# Designing an antibody Fv against the HscB J domain

The target is the J domain of the co-chaperone protein HscB homolog from Burkholderia mallei.

Target sequence: SHFDLFHLPARFALDEPTLDAAYRAVQSQVHPDRFAAAGDAQKRIAMQWATRANEAYQTLRDPLKRATYLLHL

Starting Fv, numbered sequentially along each chain: VH: QVQLVQSGAEVKKPGASVKVSCKAFGYSLKFDWIHWVRQAPGQGLEWVGWILVGAGKTNYAQKFQGRVTMTRDTSISTAYMELSRLRSDDTAVYYCARLNIMQKALDIWGQGTMVTVSS VL: DIQMTQSPSSVSASVGDRVTIACRASESISDDLNWYQQRPGKAPQLLIYAASSLASGVPSRFSGSGSGTDFTLTINSLQPEDFATYYCQQSYTDRATFGGGTKLEIK

The predicted pose of the binder on its target:
């Protein structure tokens, strides 16, 4: 789930500083600059992670989208 | 190259508190979850909790709720775990470990800190 | 919390043997299962993540399999340095729960 991606409990209570810190931590680990010398497969995996992180962040930062997401888990 | 170095062994009396440190070398700690795991002599691994260093957000195992506090000082790349109201069954080696988010696993562990609680 | 049950609690084996260790989760954890090796007096080290992926530097004689609730760690052609305790750990949630461990002893 989006919460698993950010290593956070799956619940509605989520303050913005915590989500922002988790997002920055994930992006730091998967950022393309860390894979500049890596092969094409590693770079593709890093891009997939970055895309997933951005989608999850946009969903969870909005209280309405977060609530809707939790209903369908 | 990348490592977590913990503070030295502690001997405490019941009722006291202990604060263990975990310093990161070779990388910036501020983008990490640091987990704490303990191991009583001859026993298995027991999860204590984690801290998301950037925000200071924590999550503790129920057993330790109310007695454990995890903090950090990003300026010196150090995470801390404090356990209060110590009792003899808190005697254990306490480890810090880094979460690798892509692997969903604890990929780097500190050397461990022995905490002995004796009357 | 998700409970992790390992079996056996100890196993005695000879160099060259094939050893299999089991881990069961109290509910489905997909493939979010890690294995750690702990040599006597040392910190645990990551051995396998995502049920079957070898961590960096881990010899190919180690393998992991399983999904859902039932997982195994296999050591082919056991070596003297494999004398250690092995722990499974679920990473399906943010709360890292460990199995009770399996001590591998040289016969």
């Amino acid at each position: 789930s989006h919460f698993d991606l950010f290593h956070l409990p799956a619940r509605f209570a989520l303050d913005e500083p915590t989500l922002d810190a988790a997002y920055r931590a994930v992006q730091s680990q998967v950022h393309p600059d860390r894979f500049a010398a890596a092969g094409d497969a590693q770079k593709r995996i890093a891009m997939q992670w970055a895309t997933r992180a951005n989608e999850a962040y946009q969903t969870l930062r909005d209280p309405l989208k977060r609530a809707t997401y939790l209903l369908h888990l | 190259q990348v490592q977590l170095v913990q503070s030295g062994a502690e001997v405490k009396k019941p009722g006291a508190s202990v604060k263990v440190s975990c310093k990161a070398f070779g990388y910036s700690l501020k983008f990490d979850w640091i987990h704490w795991v303990r191991q009583a002599p001859g026993q298995g691994l027991e999860w204590v909790g984690w801290i998301l260093v950037g925000a200071g957000k924590t999550n503790y195992a129920q057993k330790f709720q109310g007695r454990v506090t995890m903090t950090r000082d990003t300026s010196i790349s150090t995470a801390y775990m404090e356990l209060s109201r110590l009792r003899s069954d808190d005697t254990a080696v306490y480890y810090c470990a880094r979460l690798n988010i892509m692997q969903k696993a604890l990929d780097i562990w500190g050397q461990g800190t022995m905490v002995t609680v004796s009357s | 919390d998700i409970q992790m049950t390992q079996s056996p609690s100890s196993v005695s084996a000879s160099v060259g043997d094939r050893v299999t260790i089991a881990c069961r989760a109290s509910e489905s954890i997909s493939d979010d299962l890690n294995w750690y090796q702990q040599r006597p007096g040392k910190a645990p080290q990551l051995l396998i993540y995502a049920a079957s992926s070898l961590a960096s530097g881990v010899p190919s004689r180690f393998s992991g399999s399983g999904s859902g609730t039932d997982f195994t760690l296999t050591i082919n052609s056991l070596q003297p340095e494999d004398f250690a305790t092995y722990y499974c750990q679920q990473s399906y949630t943010d709360r890292a729960t460990f199995g009770g461990g399996t001590k591998l002893e040289i016969k």

All structures and outcomes here come from computation, not from experiment.

## Candidate 1: heavy-chain Phe31Tyr, Lys57Ser, Ile101Leu and Met102Tyr

With these swaps, predicted affinity is far lower than that of the running best, the starting design. Originally, heavy-chain Phe31 lies against target Arg24, Ala25 and Ser28, and heavy-chain Lys57 against target Thr18. In CDR-H3, Ile101 meets target Val26 and Gln29, while Met102 reaches target Val30, Phe35 and Trp49. The candidate cannot be placed reliably, so contacts cannot explain the loss.

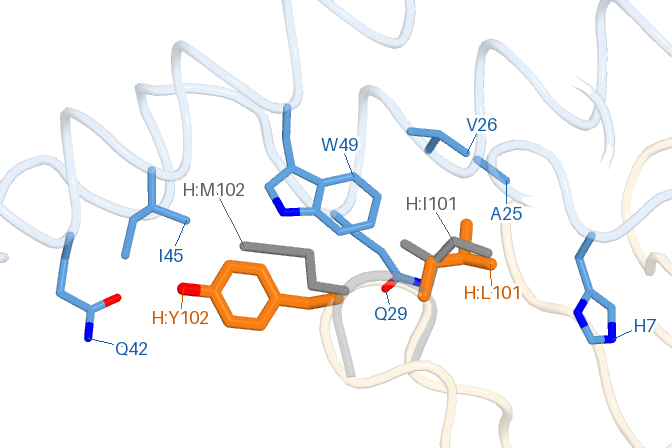
Heavy-chain Ile101Leu and Met102Tyr overlaid on the earlier pose, with old side chains gray, new ones orange, and target residues including Val26, Gln29 and Trp49 blue. These views use one predicted model apiece and draw its polar contacts as dashes; only those that persist from model to model count as bonds in the text.

## Candidate 2: heavy-chain Trp33Tyr and Lys57His, light-chain Asp94Glu

This combination is predicted to bind more tightly than the running best. In CDR-H1, Trp33 rests on target Phe6, His7, Ala22 and Ala25. Tyrosine keeps the His7 and Ala25 contacts and adds a hydrogen bond to the target Phe6 backbone.

Heavy-chain His57 touches target Thr18 as lysine did. Light-chain Glu94 stays against target His7 but loses a backbone hydrogen bond to it and the contact with target Pro9. The tyrosine's new bond may explain the gain, though no swap is isolated. All three carry forward.

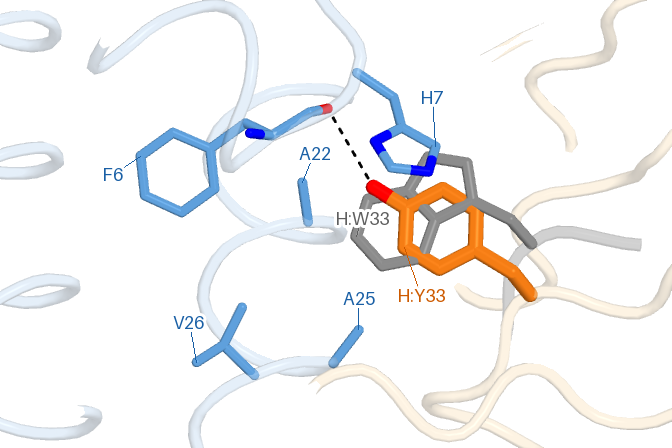
Heavy-chain Trp33Tyr beside target Phe6, His7, Ala22 and Ala25.

## Candidate 3: heavy-chain Leu99Ala

In the Leu99Ala variant, modelled binding is about as strong as in the running best. Shortening this CDR-H3 side chain removes its contact with target His7, but its backbone still hydrogen-bonds to target Gln29. Heavy-chain Ile101 gains target Trp49 and heavy-chain Met102 gains target Ala46, which may compensate. Leucine stays.

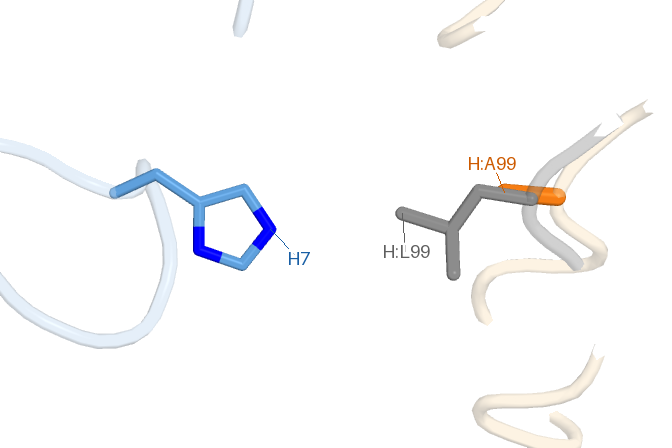
Heavy-chain Leu99Ala beside target His7.

## Candidate 4: heavy-chain Phe31Leu and Tyr33Phe, light-chain Glu94Asp

This candidate is expected to bind far less tightly than the running best. The swaps alter side chains touching target Arg24, Ser28, Ala25 and His7. Phenylalanine lacks the hydroxyl that heavy-chain Tyr33 presumably offers the target Phe6 backbone, but without a dependable model of the complex, that explanation is tentative.

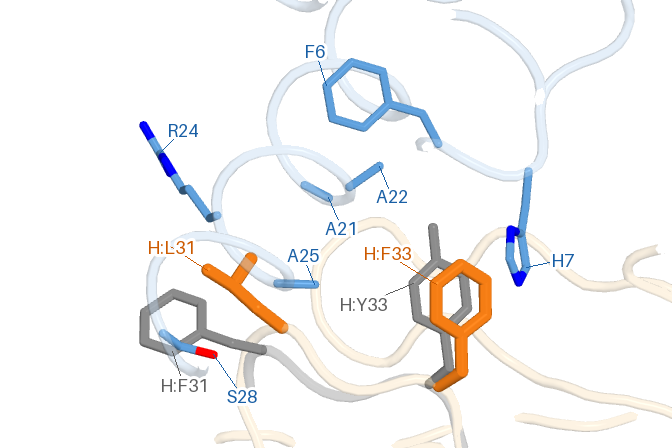
Heavy-chain Phe31Leu and Tyr33Phe overlaid on the earlier pose, near target Phe6, His7 and Arg24.

## Candidate 5: heavy-chain Met102Val

For Met102Val, computed affinity is far lower than for the running best. Methionine spans target Val30, Phe35 and Trp49, whereas valine reaches only Trp49. Both are hydrophobic, so this single swap suggests that shape matters: a long, flexible side chain can cover a patch that a short, branched one cannot.

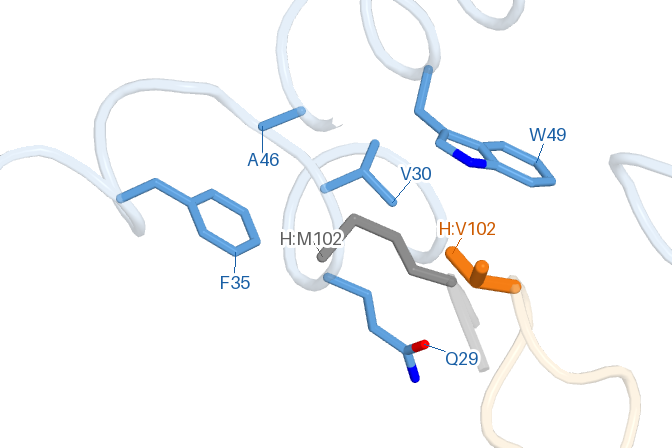
Heavy-chain Met102Val near target Val30, Phe35 and Trp49.

## Candidate 6: heavy-chain Phe31Asp, Tyr33Phe and Asn100Asp, light-chain Glu94Thr

The prediction here is much looser binding than in the running best. The heavy-chain Tyr33 hydroxyl disappears again, and heavy-chain Asn100, which only grazes target Gln29, becomes charged. The other swaps change neighbours of target Arg24 and His7. No trustworthy arrangement emerges to show which change matters.

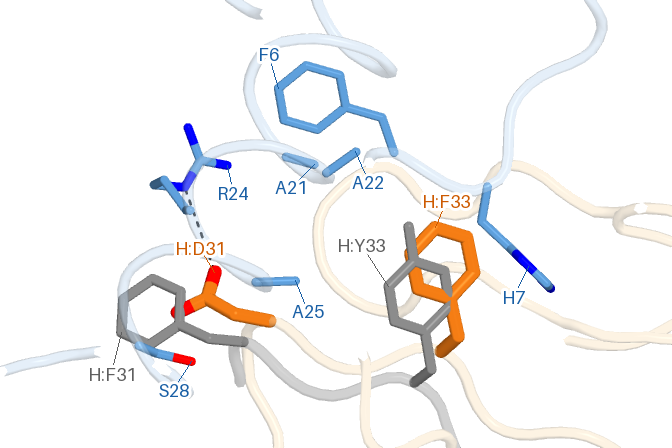
Heavy-chain Phe31Asp and Tyr33Phe near target Phe6, His7 and Arg24.

## Candidate 7: heavy-chain Phe31Asp

In the Phe31Asp variant, predicted binding is stronger than in the running best. Phenylalanine leans on target Arg24 and Ser28. Aspartate gives up Ser28 but stays against Arg24 and forms a salt bridge with it, so an opposite charge apparently suits this arginine better than a ring does.

The swap carries forward. It also appears in candidate 6, a reminder that a losing combination can hide a useful change.

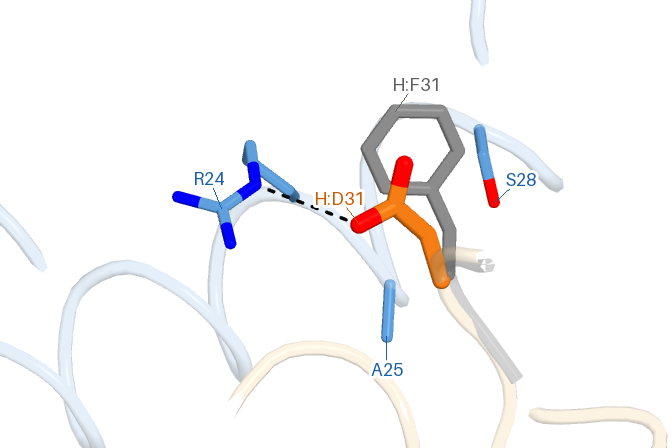
Heavy-chain Phe31Asp beside target Arg24, Ala25 and Ser28.

## Candidate 8: heavy-chain Gly54Lys, Ala55Ser, Leu99His and Met102Glu

This variant is expected to bind much less tightly than the running best. Gly54 and Ala55 in CDR-H2 only skim the helix around target Ala21, while heavy-chain Leu99 adjoins target His7. Heavy-chain Met102 covers the hydrophobic patch, now including target Ala46. Burying glutamate's charge there is probably costly, although the new contacts cannot be established.

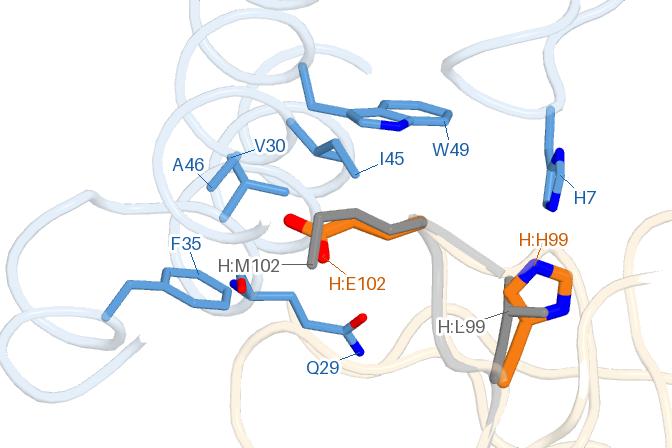
Heavy-chain Met102Glu and Leu99His overlaid on the earlier pose, near target His7, Phe35 and Trp49.

## Candidate 9: heavy-chain Asp31Gln, Arg98Asn and Met102Leu, light-chain Glu94Asn

Predicted affinity falls far below that of the running best. Neutral glutamine cannot keep the salt bridge to target Arg24, and branched leucine may fit the hydrophobic patch poorly. Heavy-chain Arg98 has no stable target contact but could support its loop, and light-chain Glu94 borders target His7. With the binding geometry uncertain, the cause stays open.

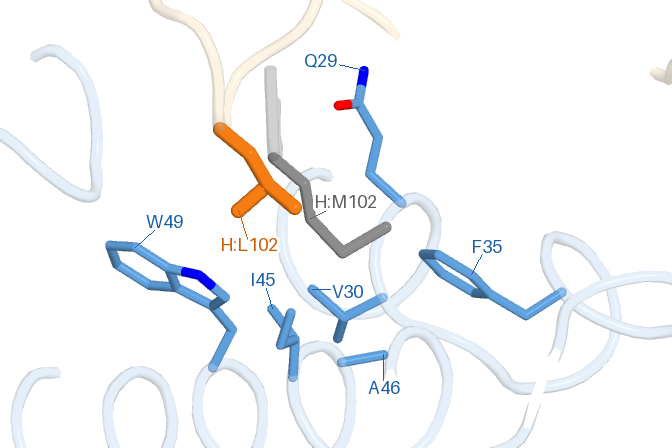
Heavy-chain Met102Leu near target Val30, Phe35, Ala46 and Trp49.

## Candidate 10: heavy-chain Lys104Gln and Ala105Gly, light-chain Tyr92Asp and Glu94Arg

These swaps are predicted to give tighter binding than the running best. Heavy-chain Lys104 has no lasting target contact, but glutamine hydrogen-bonds to target His7. In CDR-L3, Glu94 touches only target His7, while the longer arginine lies along the target loop of His7, Leu8 and Pro9.

The other two positions make no consistent contact before or after. A fuller grip on this loop plausibly explains the gain, but the credit belongs to the group. All four carry forward.

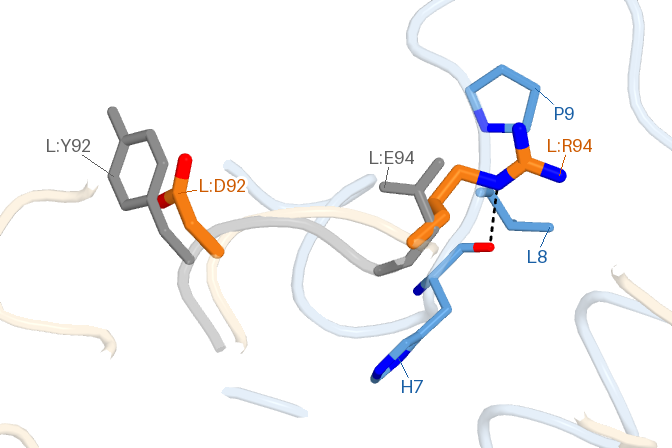
Light-chain Glu94Arg and Tyr92Asp with target His7, Leu8 and Pro9.

## Candidate 11: heavy-chain Asp31Ser, Gly54Lys and Met102Pro

In this variant, modelled binding is far weaker than in the running best. Serine loses the salt bridge to target Arg24. Lysine presses against target Ala21 and Arg24, bringing two positive charges together. Proline touches target Gln29, Val30 and Trp49 but misses Phe35 and Ala46. Heavy-chain Gln104 also loses its hydrogen bond to target His7. Any of these could contribute.

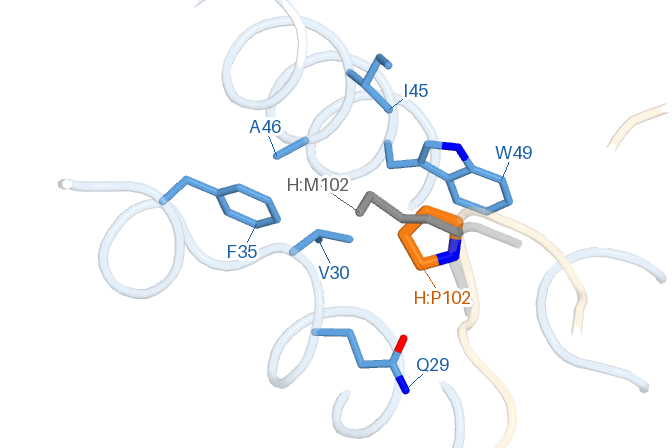
Heavy-chain Met102Pro near target Gln29, Val30, Phe35 and Trp49.

## Candidate 12: heavy-chain Tyr33Trp, Gln104Lys and Gly105Ser, light-chain Arg94Thr

This candidate is expected to bind less tightly than the running best. Tryptophan covers more of the target, including Ala22 and Val26, but lacks the hydrogen bond to target Phe6. Lysine drops the bond to target His7, threonine lets go of target Leu8 and Pro9, and serine makes no stable contact. The extra packing seemingly does not repay these losses.

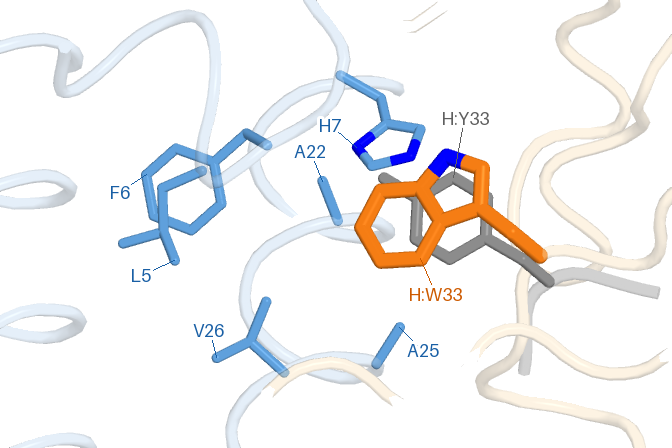
Heavy-chain Tyr33Trp beside target Phe6, His7, Ala22 and Val26.

## Candidate 13: heavy-chain Tyr33Leu, His57Trp and Met102His

Computed affinity is far lower than for the running best. Leucine has no hydroxyl for the target Phe6 backbone, tryptophan adds bulk beside target Thr18, and histidine brings a polar ring to the hydrophobic patch. These are only possible causes, since the complex cannot be modelled with confidence.

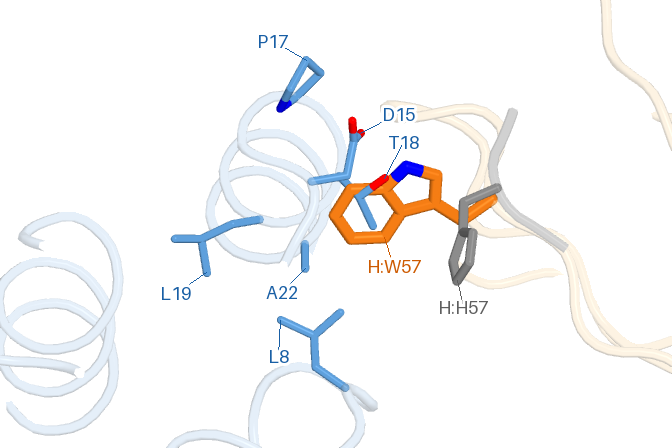
Heavy-chain His57Trp overlaid on the earlier pose, near target Pro17, Thr18 and Leu19.

## Candidate 14: heavy-chain Tyr33Arg and Gln104Lys, light-chain Arg94Tyr

The prediction is for far looser binding than in the running best. All three outgoing residues contact target His7, and two supply hydrogen bonds to the target. Changing them together may dismantle the hold on that loop, though there is no reliable structure to confirm it.

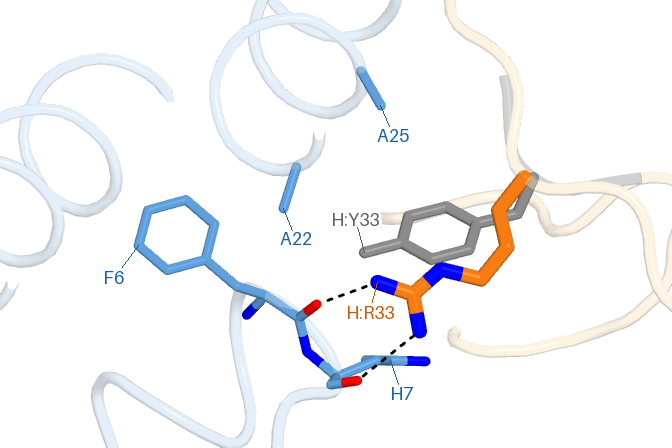
Heavy-chain Tyr33Arg near target Phe6, His7, Ala22 and Ala25.

## Candidate 15: heavy-chain Asp31Tyr, Leu52Asn and Asn100Gly

In this variant, predicted binding is far weaker than in the running best. Tyrosine removes the charge paired with target Arg24. Asparagine replaces a leucine well matched to nonpolar target Ala21 and Ala22, and glycine may loosen CDR-H3 near target Gln29. The candidate's placement is unresolved, so these remain inferences.

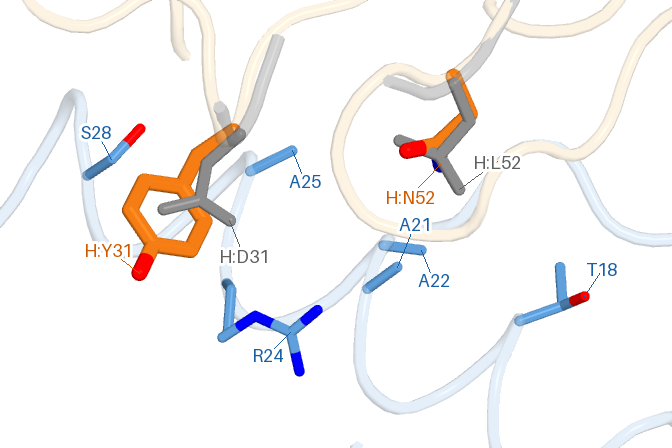
Heavy-chain Asp31Tyr and Leu52Asn overlaid on the earlier pose, near target Ala21, Ala22 and Arg24.

## What this target wants from a binder

Candidate 10 is the overall best, predicted to bind far better than the start. It carries heavy-chain Phe31Asp, Trp33Tyr, Lys57His, Lys104Gln and Ala105Gly, with light-chain Tyr92Asp and Asp94Arg.

Final sequence: VH: QVQLVQSGAEVKKPGASVKVSCKAFGYSLKDDYIHWVRQAPGQGLEWVGWILVGAGHTNYAQKFQGRVTMTRDTSISTAYMELSRLRSDDTAVYYCARLNIMQQGLDIWGQGTMVTVSS VL: DIQMTQSPSSVSASVGDRVTIACRASESISDDLNWYQQRPGKAPQLLIYAASSLASGVPSRFSGSGSGTDFTLTINSLQPEDFATYYCQQSDTRRATFGGGTKLEIK

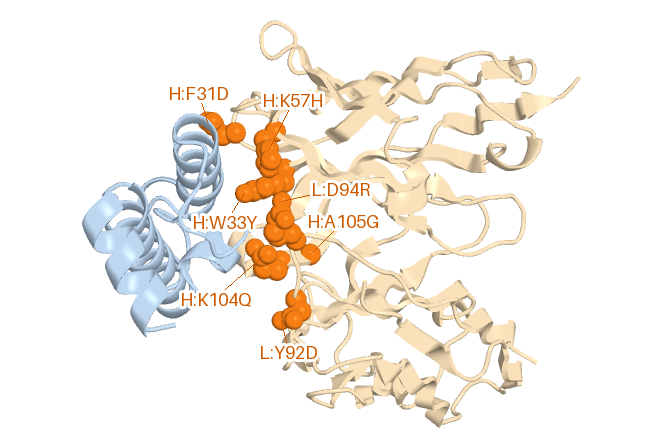
The final complex, with the target pale blue, the binder pale orange and side chains that differ from the start as orange spheres.

The predictions most clearly favor two features tested by single swaps: aspartate at heavy-chain 31 to pair with target Arg24, and a long, flexible methionine at heavy-chain 102 to span target Val30, Phe35, Ala46 and Trp49.

On the evidence of grouped swaps, they also favor surrounding the target His7 loop. Heavy-chain Tyr33 and Gln104 supply hydrogen bonds, and light-chain Arg94 supplies reach. Heavy-chain Trp50, Leu52, His57 and Ile101 add packing, though none is tested alone. Heavy-chain 99 and 101 hold target Gln29 through their backbones, and position 99 tolerates alanine.

The predictions argue against shortening heavy-chain Met102. Less directly, they disfavor making that position polar, removing the heavy-chain Tyr33 hydroxyl, or placing a positive charge beside target Arg24.